Engineer: The target is a DUF2513 domain-containing protein from Alteromonadaceae: MKPNIEYTAQILDKFESCEQPQLSFVELWNSFVLQEDSNEFVFHFRLLVENGLISRHDMISRPISSLGLHYSSPSDITIFDAQLRLTQQGHDFAKALNNREVLAKLKDGFKEAPFKVIFDGSQQLLTHFFKKKIDSLTAE

The starting minibinder is: SPRITMVFVVPLSEWDAMTEEEQQQYFQDLYDKNWKEYKGYDNVLFLPAPDGDVVDVLGRDVNGNKDKVVEEFKALAKEVLKQ

In silico complex, binder last:
Amino acid sequence: MKPNIEYTAQILDKFESCEQPQLSFVELWNSFVLQEDSNEFVFHFRLLVENGLISRHDMISRPISSLGLHYSSPSDITIFDAQLRLTQQGHDFAKALNNREVLAKLKDGFKEAPFKVIFDGSQQLLTHFFKKKIDSLTAE
Amino acid sequence: SPRITMVFVVPLSEWDAMTEEEQQQYFQDLYDKNWKEYKGYDNVLFLPAPDGDVVDVLGRDVNGNKDKVVEEFKALAKEVLKQ
Repeated sequence: MKPNIEYTAQILDKFESCEQPQLSFVELWNSFVLQEDSNEFVFHFRLLVENGLISRHDMISRPISSLGLHYSSPSDITIFDAQLRLTQQGHDFAKALNNREVLAKLKDGFKEAPFKVIFDGSQQLLTHFFKKKIDSLTAE
Repeated sequence: SPRITMVFVVPLSEWDAMTEEEQQQYFQDLYDKNWKEYKGYDNVLFLPAPDGDVVDVLGRDVNGNKDKVVEEFKALAKEVLKQ
């Protein structure tokens, strides 16, 4: 399974749209996992935690079972209600992926790229479009 | 697909402040709210495990893995619920 940029954007946006400073893992699970199809969510959630974009509310990120996702065996998952937050890098990536122009460029040119390249590219693209907007506002 | 067990926890102080009737209604409300969204999951378990200790396991155990989940959850609950 490969990272899906739009799916990632939707997960991160769930935190951004929450009025509370932290989000229940059970609520996150229920938003993305439908009957019998947990593979895409589990893949992306683990990837986001591993890359330091999501942590527990008290800033720990290991082991992942502390964030509410526990494998009892390869075929048995236990989930429970931990409180999660976006890290600063998680907020930065969420902001970039919520920019329609950034998202379009990443989907067009970066879908096979390593996560770090996608993240770094998202930040560079976001900076580029903000600079263009600033230049436009100053009539330069 | 993996079998999914979902675990809900209530602080003991809140649990002990309830009558038996209130406790039953609390679990019924959690079940009604969450079961419709979890239709097709293998288990939904409700654990009054305040302060990181698991006191009891209530709910539906359709796959017969309740004891395993409770034992593993006790090891995790102290870490996850430590706040």

All structures and binding outcomes here are computed rather than measured.

The first variant has V69P and E72R. Binder V69 grazes target T78, and E72 hydrogen-bonds to target S72. Does it retain, exceed or fall short of the starting design's binding?

Analyst: It is predicted to retain it. Neither new residue keeps a steady contact, and binder F73 leaves target F80, so those interactions seem dispensable here. The start remains the running best.

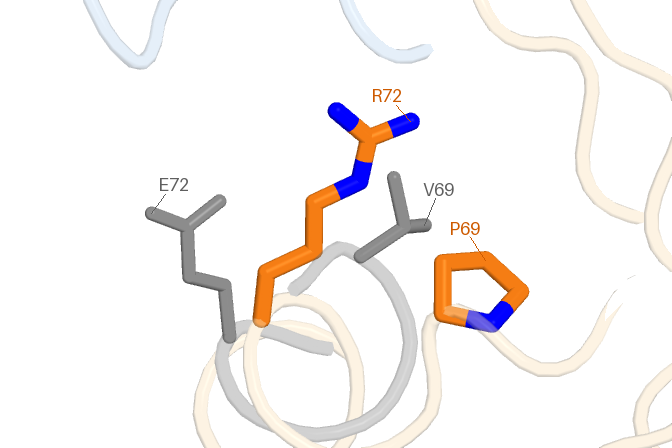
E72R and V69P, with no target residue near enough to draw; close-ups show old side chains gray, new ones orange and target residues blue. The close-ups each come from a single predicted structure, whose polar contacts are dashed; the text counts only contacts that most of the models share.

Engineer: Are K68Q and K82Q an upgrade or a downgrade? K68 brushes target S72 and D76, while K82 has no steady partner.

Analyst: Neither; a predicted sideways move, so they are not kept. Q68 loses touch and Q82 only skims target R56 and D58, probably trading one marginal contact for another.

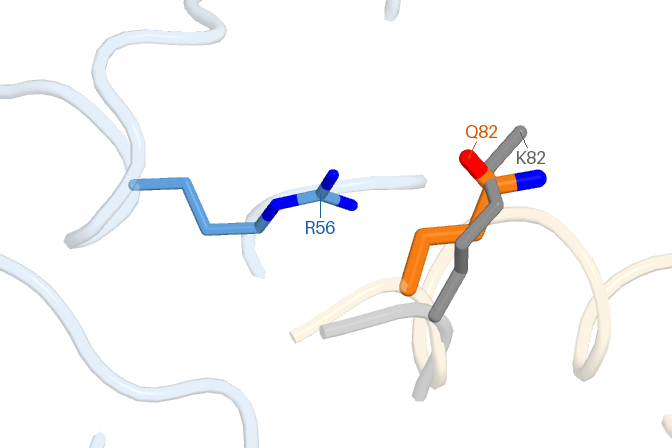
K82Q with target R56.

Engineer: Rate R3P, K68V, L76A and K82L for affinity. R3 pairs its backbone with target S75 and I77, and L76 rests on target S65, H70 and F80.

Analyst: Negative, most likely, with no reliable pose predicted. Proline lacks the backbone NH used in strand pairing, and alanine shrinks a hydrophobic contact. Either could be responsible.

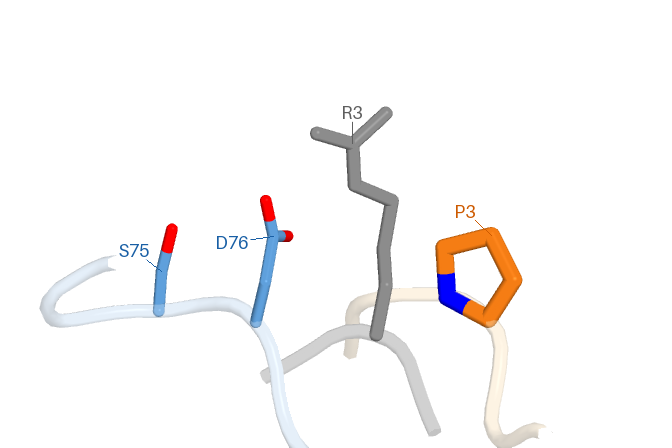
R3P with target S75 and D76.

Engineer: How do P2M and F8V compare with the running best? P2 lies against target S75 and I77, and F8 against target V26.

Analyst: They are predicted to fall short, with no convincing placement. Valine may be too short to replace the ring, but P2M could also contribute.

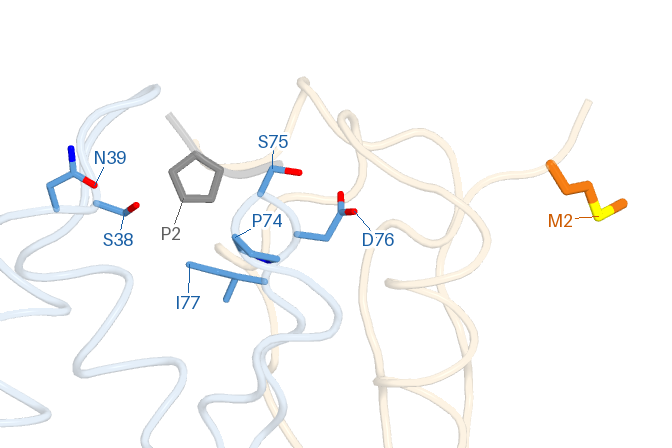
P2M on the earlier pose, near target P74, S75 and I77.

Engineer: Upgrade or downgrade for R3L and K68Y, replacing that strand-pairing arginine and the lysine near target D76?

Analyst: A predicted downgrade, and the pose is uncertain. Leucine can still pair its backbone, so losing positive charge near the acidic target D76 may be the problem.

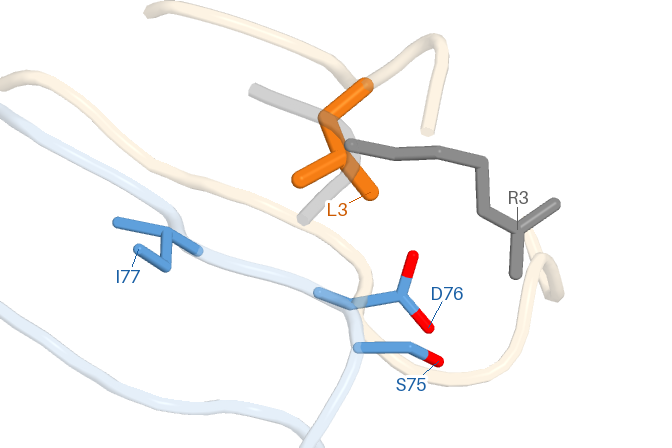
R3L on the earlier pose, with target S75, D76 and I77.

Engineer: How would you rate R3N with I4R? Beside the paired R3, I4 nestles against target W29 and I77.

Analyst: Negative, most likely. No dependable pose emerges, so contacts can't separate the two edits. Asparagine generally suits strands poorly, which may weaken the pairing.

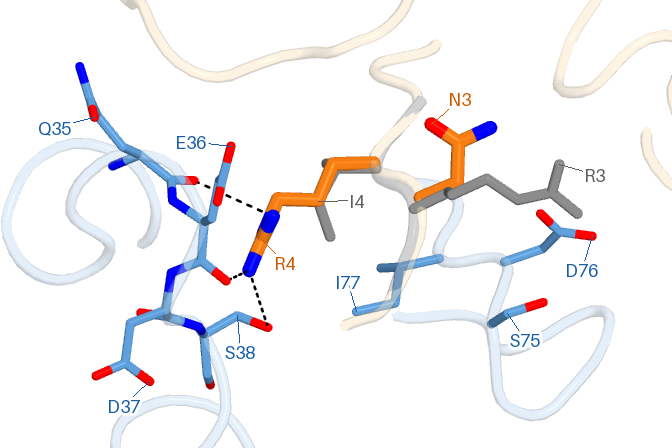
I4R and R3N near target E36, S75, D76 and I77.

Engineer: Where do P2F, T5K, E37I and E79K leave binding? P2 touches target S75 and I77, and T5 pairs with target I77 and I79. E37 has no steady contact, and E79 grazes target R56 and S66.

Analyst: Below the running best, in the prediction, and without a trustworthy pose. Possibly K5 loses threonine's strong strand preference, or K79 repels target R56.

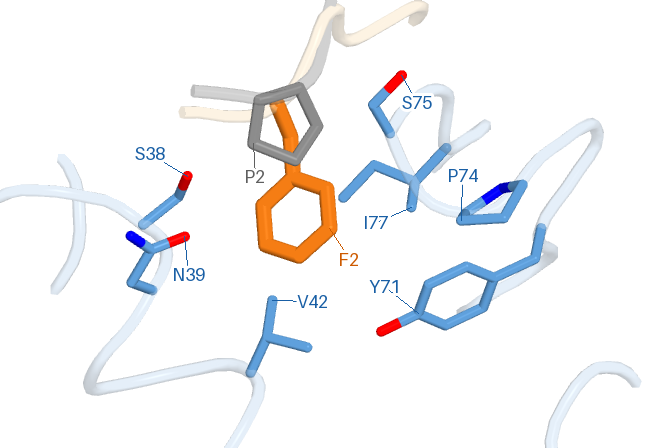
P2F near target N39, Y71, S75 and I77.

Engineer: Are S1G, I4P, E22Q and E79K a step up or down? S1 brushes target E36, I4 meets target W29 and I77, E22 has no steady partner, and E79 skims target R56 and S66.

Analyst: A predicted step down, with no settled binding mode. Proline inside the pairing strand probably distorts it, though it isn't tested alone.

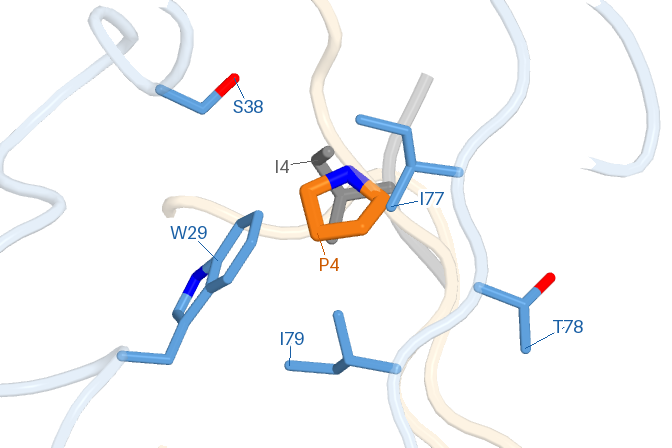
I4P with target W29, I77 and I79.

Engineer: Rate Y38N and K68E. Y38 leans on target N30, and K68 lightly touches target S72 and D76.

Analyst: Null, most likely, so the start still stands. N38 contacts target Q35 instead, E68 has no steady partner, and binder E72 loses its bond to target S72. Neither the tyrosine nor the lysine appears essential.

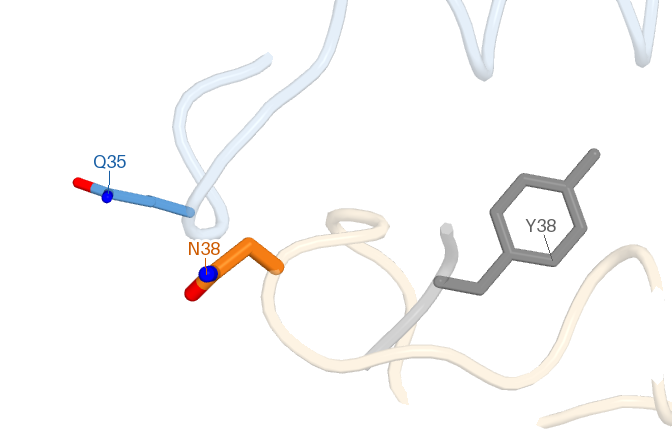
Y38N with target Q35.

Engineer: Do P2K, I4R, Y38N and N43I match, exceed or trail the running best? P2 touches target S75 and I77, I4 target W29 and I77, and Y38 target N30. N43 makes no steady contact.

Analyst: They are predicted to exceed it, and all four carry forward. K2 stays against target S75, while R4 lies along target E36 and hydrogen-bonds to its backbone. N38 and I43 have no steady partners. Binder N34 gains a bond to target N30, though binder M6 leaves target I79 and E72 loses its bond to target S72.

Positive charge may suit this acidic stretch of the target, but no edit can be credited alone. Arginine at position 4 is evidently tolerable, which casts suspicion on R3N in the earlier pair.

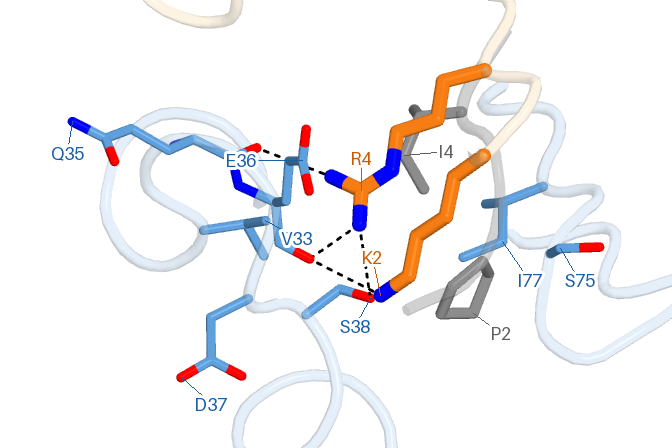
I4R and P2K near target E36, S75 and I77.

Engineer: On that design, are F8E and K68R an upgrade or a downgrade? F8 now touches target V26 and D81, and K68 forms a salt bridge with target D76.

Analyst: A large predicted downgrade, with no reliable pose. Arginine preserves the charge at 68, so I suspect F8E, which puts an acid beside a hydrophobic valine and another acid.

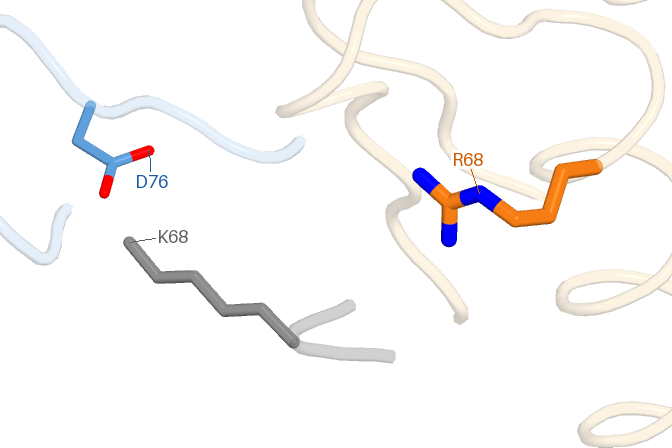
K68R on the earlier pose, with target D76.

Engineer: Rate R3F, F8H, N38Y and L76Y. R3 pairs with target S75 and I77, F8 covers target V26 and D81, N38 has no steady contact, and L76 meets target S65 and F80.

Analyst: Strongly negative, most likely, and the pose is unresolved. R3F removes a charge, F8H adds polarity and L76Y adds bulk. Any of them could disturb the interface.

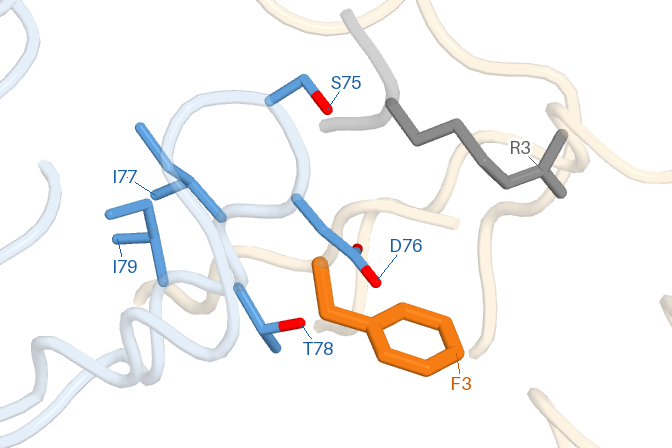
R3F on the earlier pose, near target S75, D76 and I77.

Engineer: Do F8M and Q83N hold on to the running best's binding? F8 sits on target V26 and D81, and Q83 just reaches target H57.

Analyst: They are predicted to fall far short, with no credible pose. Q83N is a mild change at the chain's end, so position 8 probably needs phenylalanine's flat, nonpolar ring, beyond mere hydrophobicity.

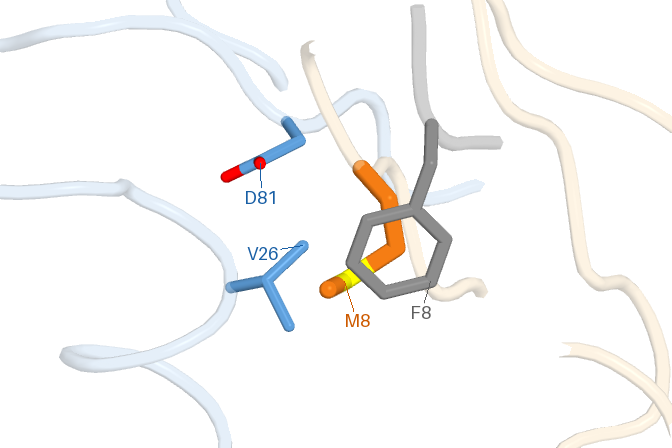
F8M on the earlier pose, with target V26 and D81.

Engineer: Upgrade or downgrade for R4Y and L81Y? R4 lies along target E36 and bonds to its backbone, while L81 has no steady contact.

Analyst: A large predicted upgrade, and both edits join the running best. Y4 fits against target W29, S38, I77 and I79, hydrogen-bonding to S38 and the E36 backbone. Tyrosine seems to combine isoleucine's hydrophobic packing with arginine's polar reach. Y81 has no steady contact, making Y4 the likelier cause, though it isn't isolated.

Binder K2 and E72 also gain packing on target I77 and S72, respectively, while F8, L76 and V80 each give up some.

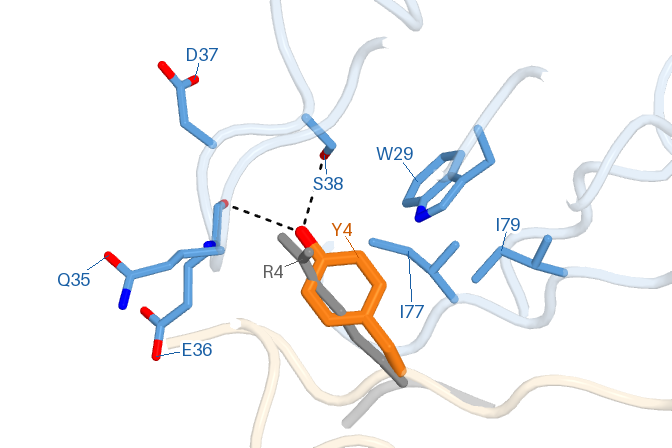
R4Y among target W29, E36, S38, I77 and I79.

Engineer: Rate R3Y, Y41F, E72P and E79V. R3 now adds a salt bridge with target D76 to its backbone pairing. Y41 hydrogen-bonds to target W29, E72 bonds to target H70 and touches S72, and E79 grazes target R56.

Analyst: Strongly negative, most likely. Y3 keeps the pairing but loses the salt bridge. F41, lacking the hydroxyl, loses its contact, as does P72, which may also bend its helix. V79 remains marginal, and binder L76 leaves target S65. The lost polar interactions plausibly outweigh new packing by binder F8 and F73.

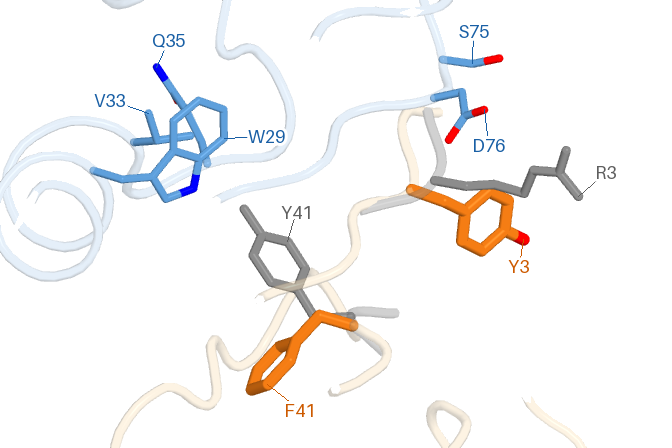
R3Y and Y41F near target W29, S75 and D76.

Engineer: How do R3N, Y4R, E37I and F73L compare? R3 holds target S75, D76 and I77, and Y4 fills the site beside target W29. E37 has no steady partner, and F73 rests on target F80.

Analyst: Predicted binding falls far short. N3 hydrogen-bonds to target D76 and still pairs with I77, but loses the salt bridge and the S75 pairing. R4 touches only target I77, and binder K2 loses its contacts. Binder I37 reaches target N30 and L73 meets target T78 and F80, apparently too little to offset a loosened strand.

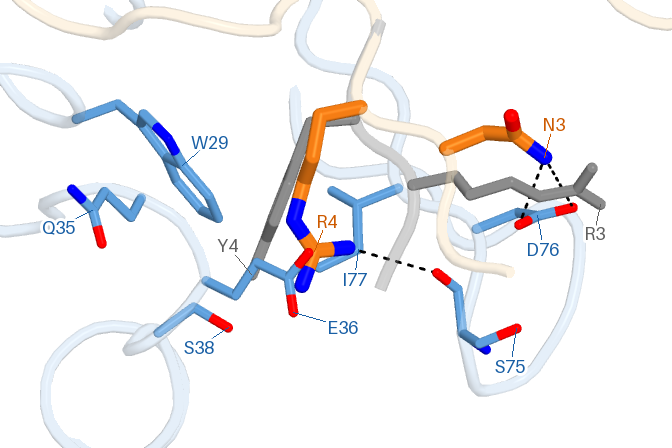
Y4R and R3N near target W29, E36, D76 and I77.

Engineer: And R3N with Y4R alone, replacing the same salt-bridging arginine and well-packed tyrosine: upgrade or downgrade?

Analyst: A large predicted downgrade, so this pair is enough to do the damage. N3 merely rests against target D76, without its backbone pairing. R4 forms a salt bridge with target E36 but abandons the hydrophobic site, and binder K2 again lets go. New contacts elsewhere, including a salt bridge from binder K33 to target E27, don't appear to compensate.

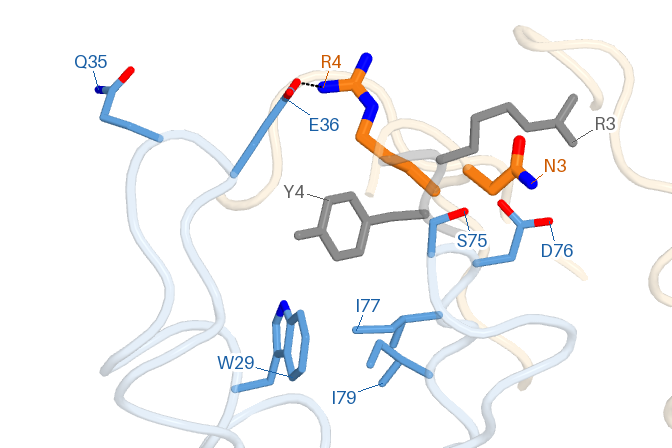
Y4R and R3N near target W29, E36, S75 and D76.

Engineer: Which design comes out best overall?

Analyst: The one carrying P2K, I4Y, Y38N, N43I and L81Y relative to the start. It has a confident modelled interface and far better predicted binding: SKRYTMVFVVPLSEWDAMTEEEQQQYFQDLYDKNWKENKGYDIVLFLPAPDGDVVDVLGRDVNGNKDKVVEEFKALAKEVYKQ

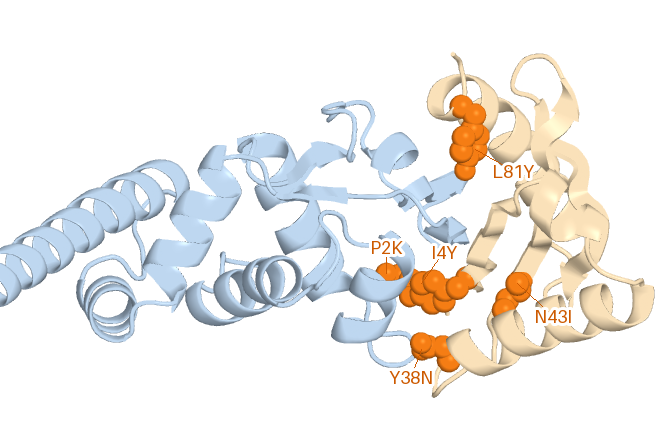
The final complex, with the target pale blue, the binder pale orange and side chains that differ from the start as orange spheres.

Engineer: What does this target want from a binder?

Analyst: The predictions favor a strand whose positions 3, 5 and 7 pair with the backbone of target S75, I77 and I79. Along it, they favor arginine at 3 for target D76, tyrosine at 4 for packing and hydrogen bonding between target W29, E36 and S38, and phenylalanine at 8 over target V26. Lysine at 2 fits too, bonding to target N39.

In support, binder N34 and Y41 hydrogen-bond to target N30 and W29, while the hydrophobic F73, L76 and V80 cover the patch around target S65, H70 and F80. Binder positions 38, 68 and 82 look more tolerant.

The predictions disfavor proline within the strand and every tested replacement of R3 or F8, although each of those came with other edits.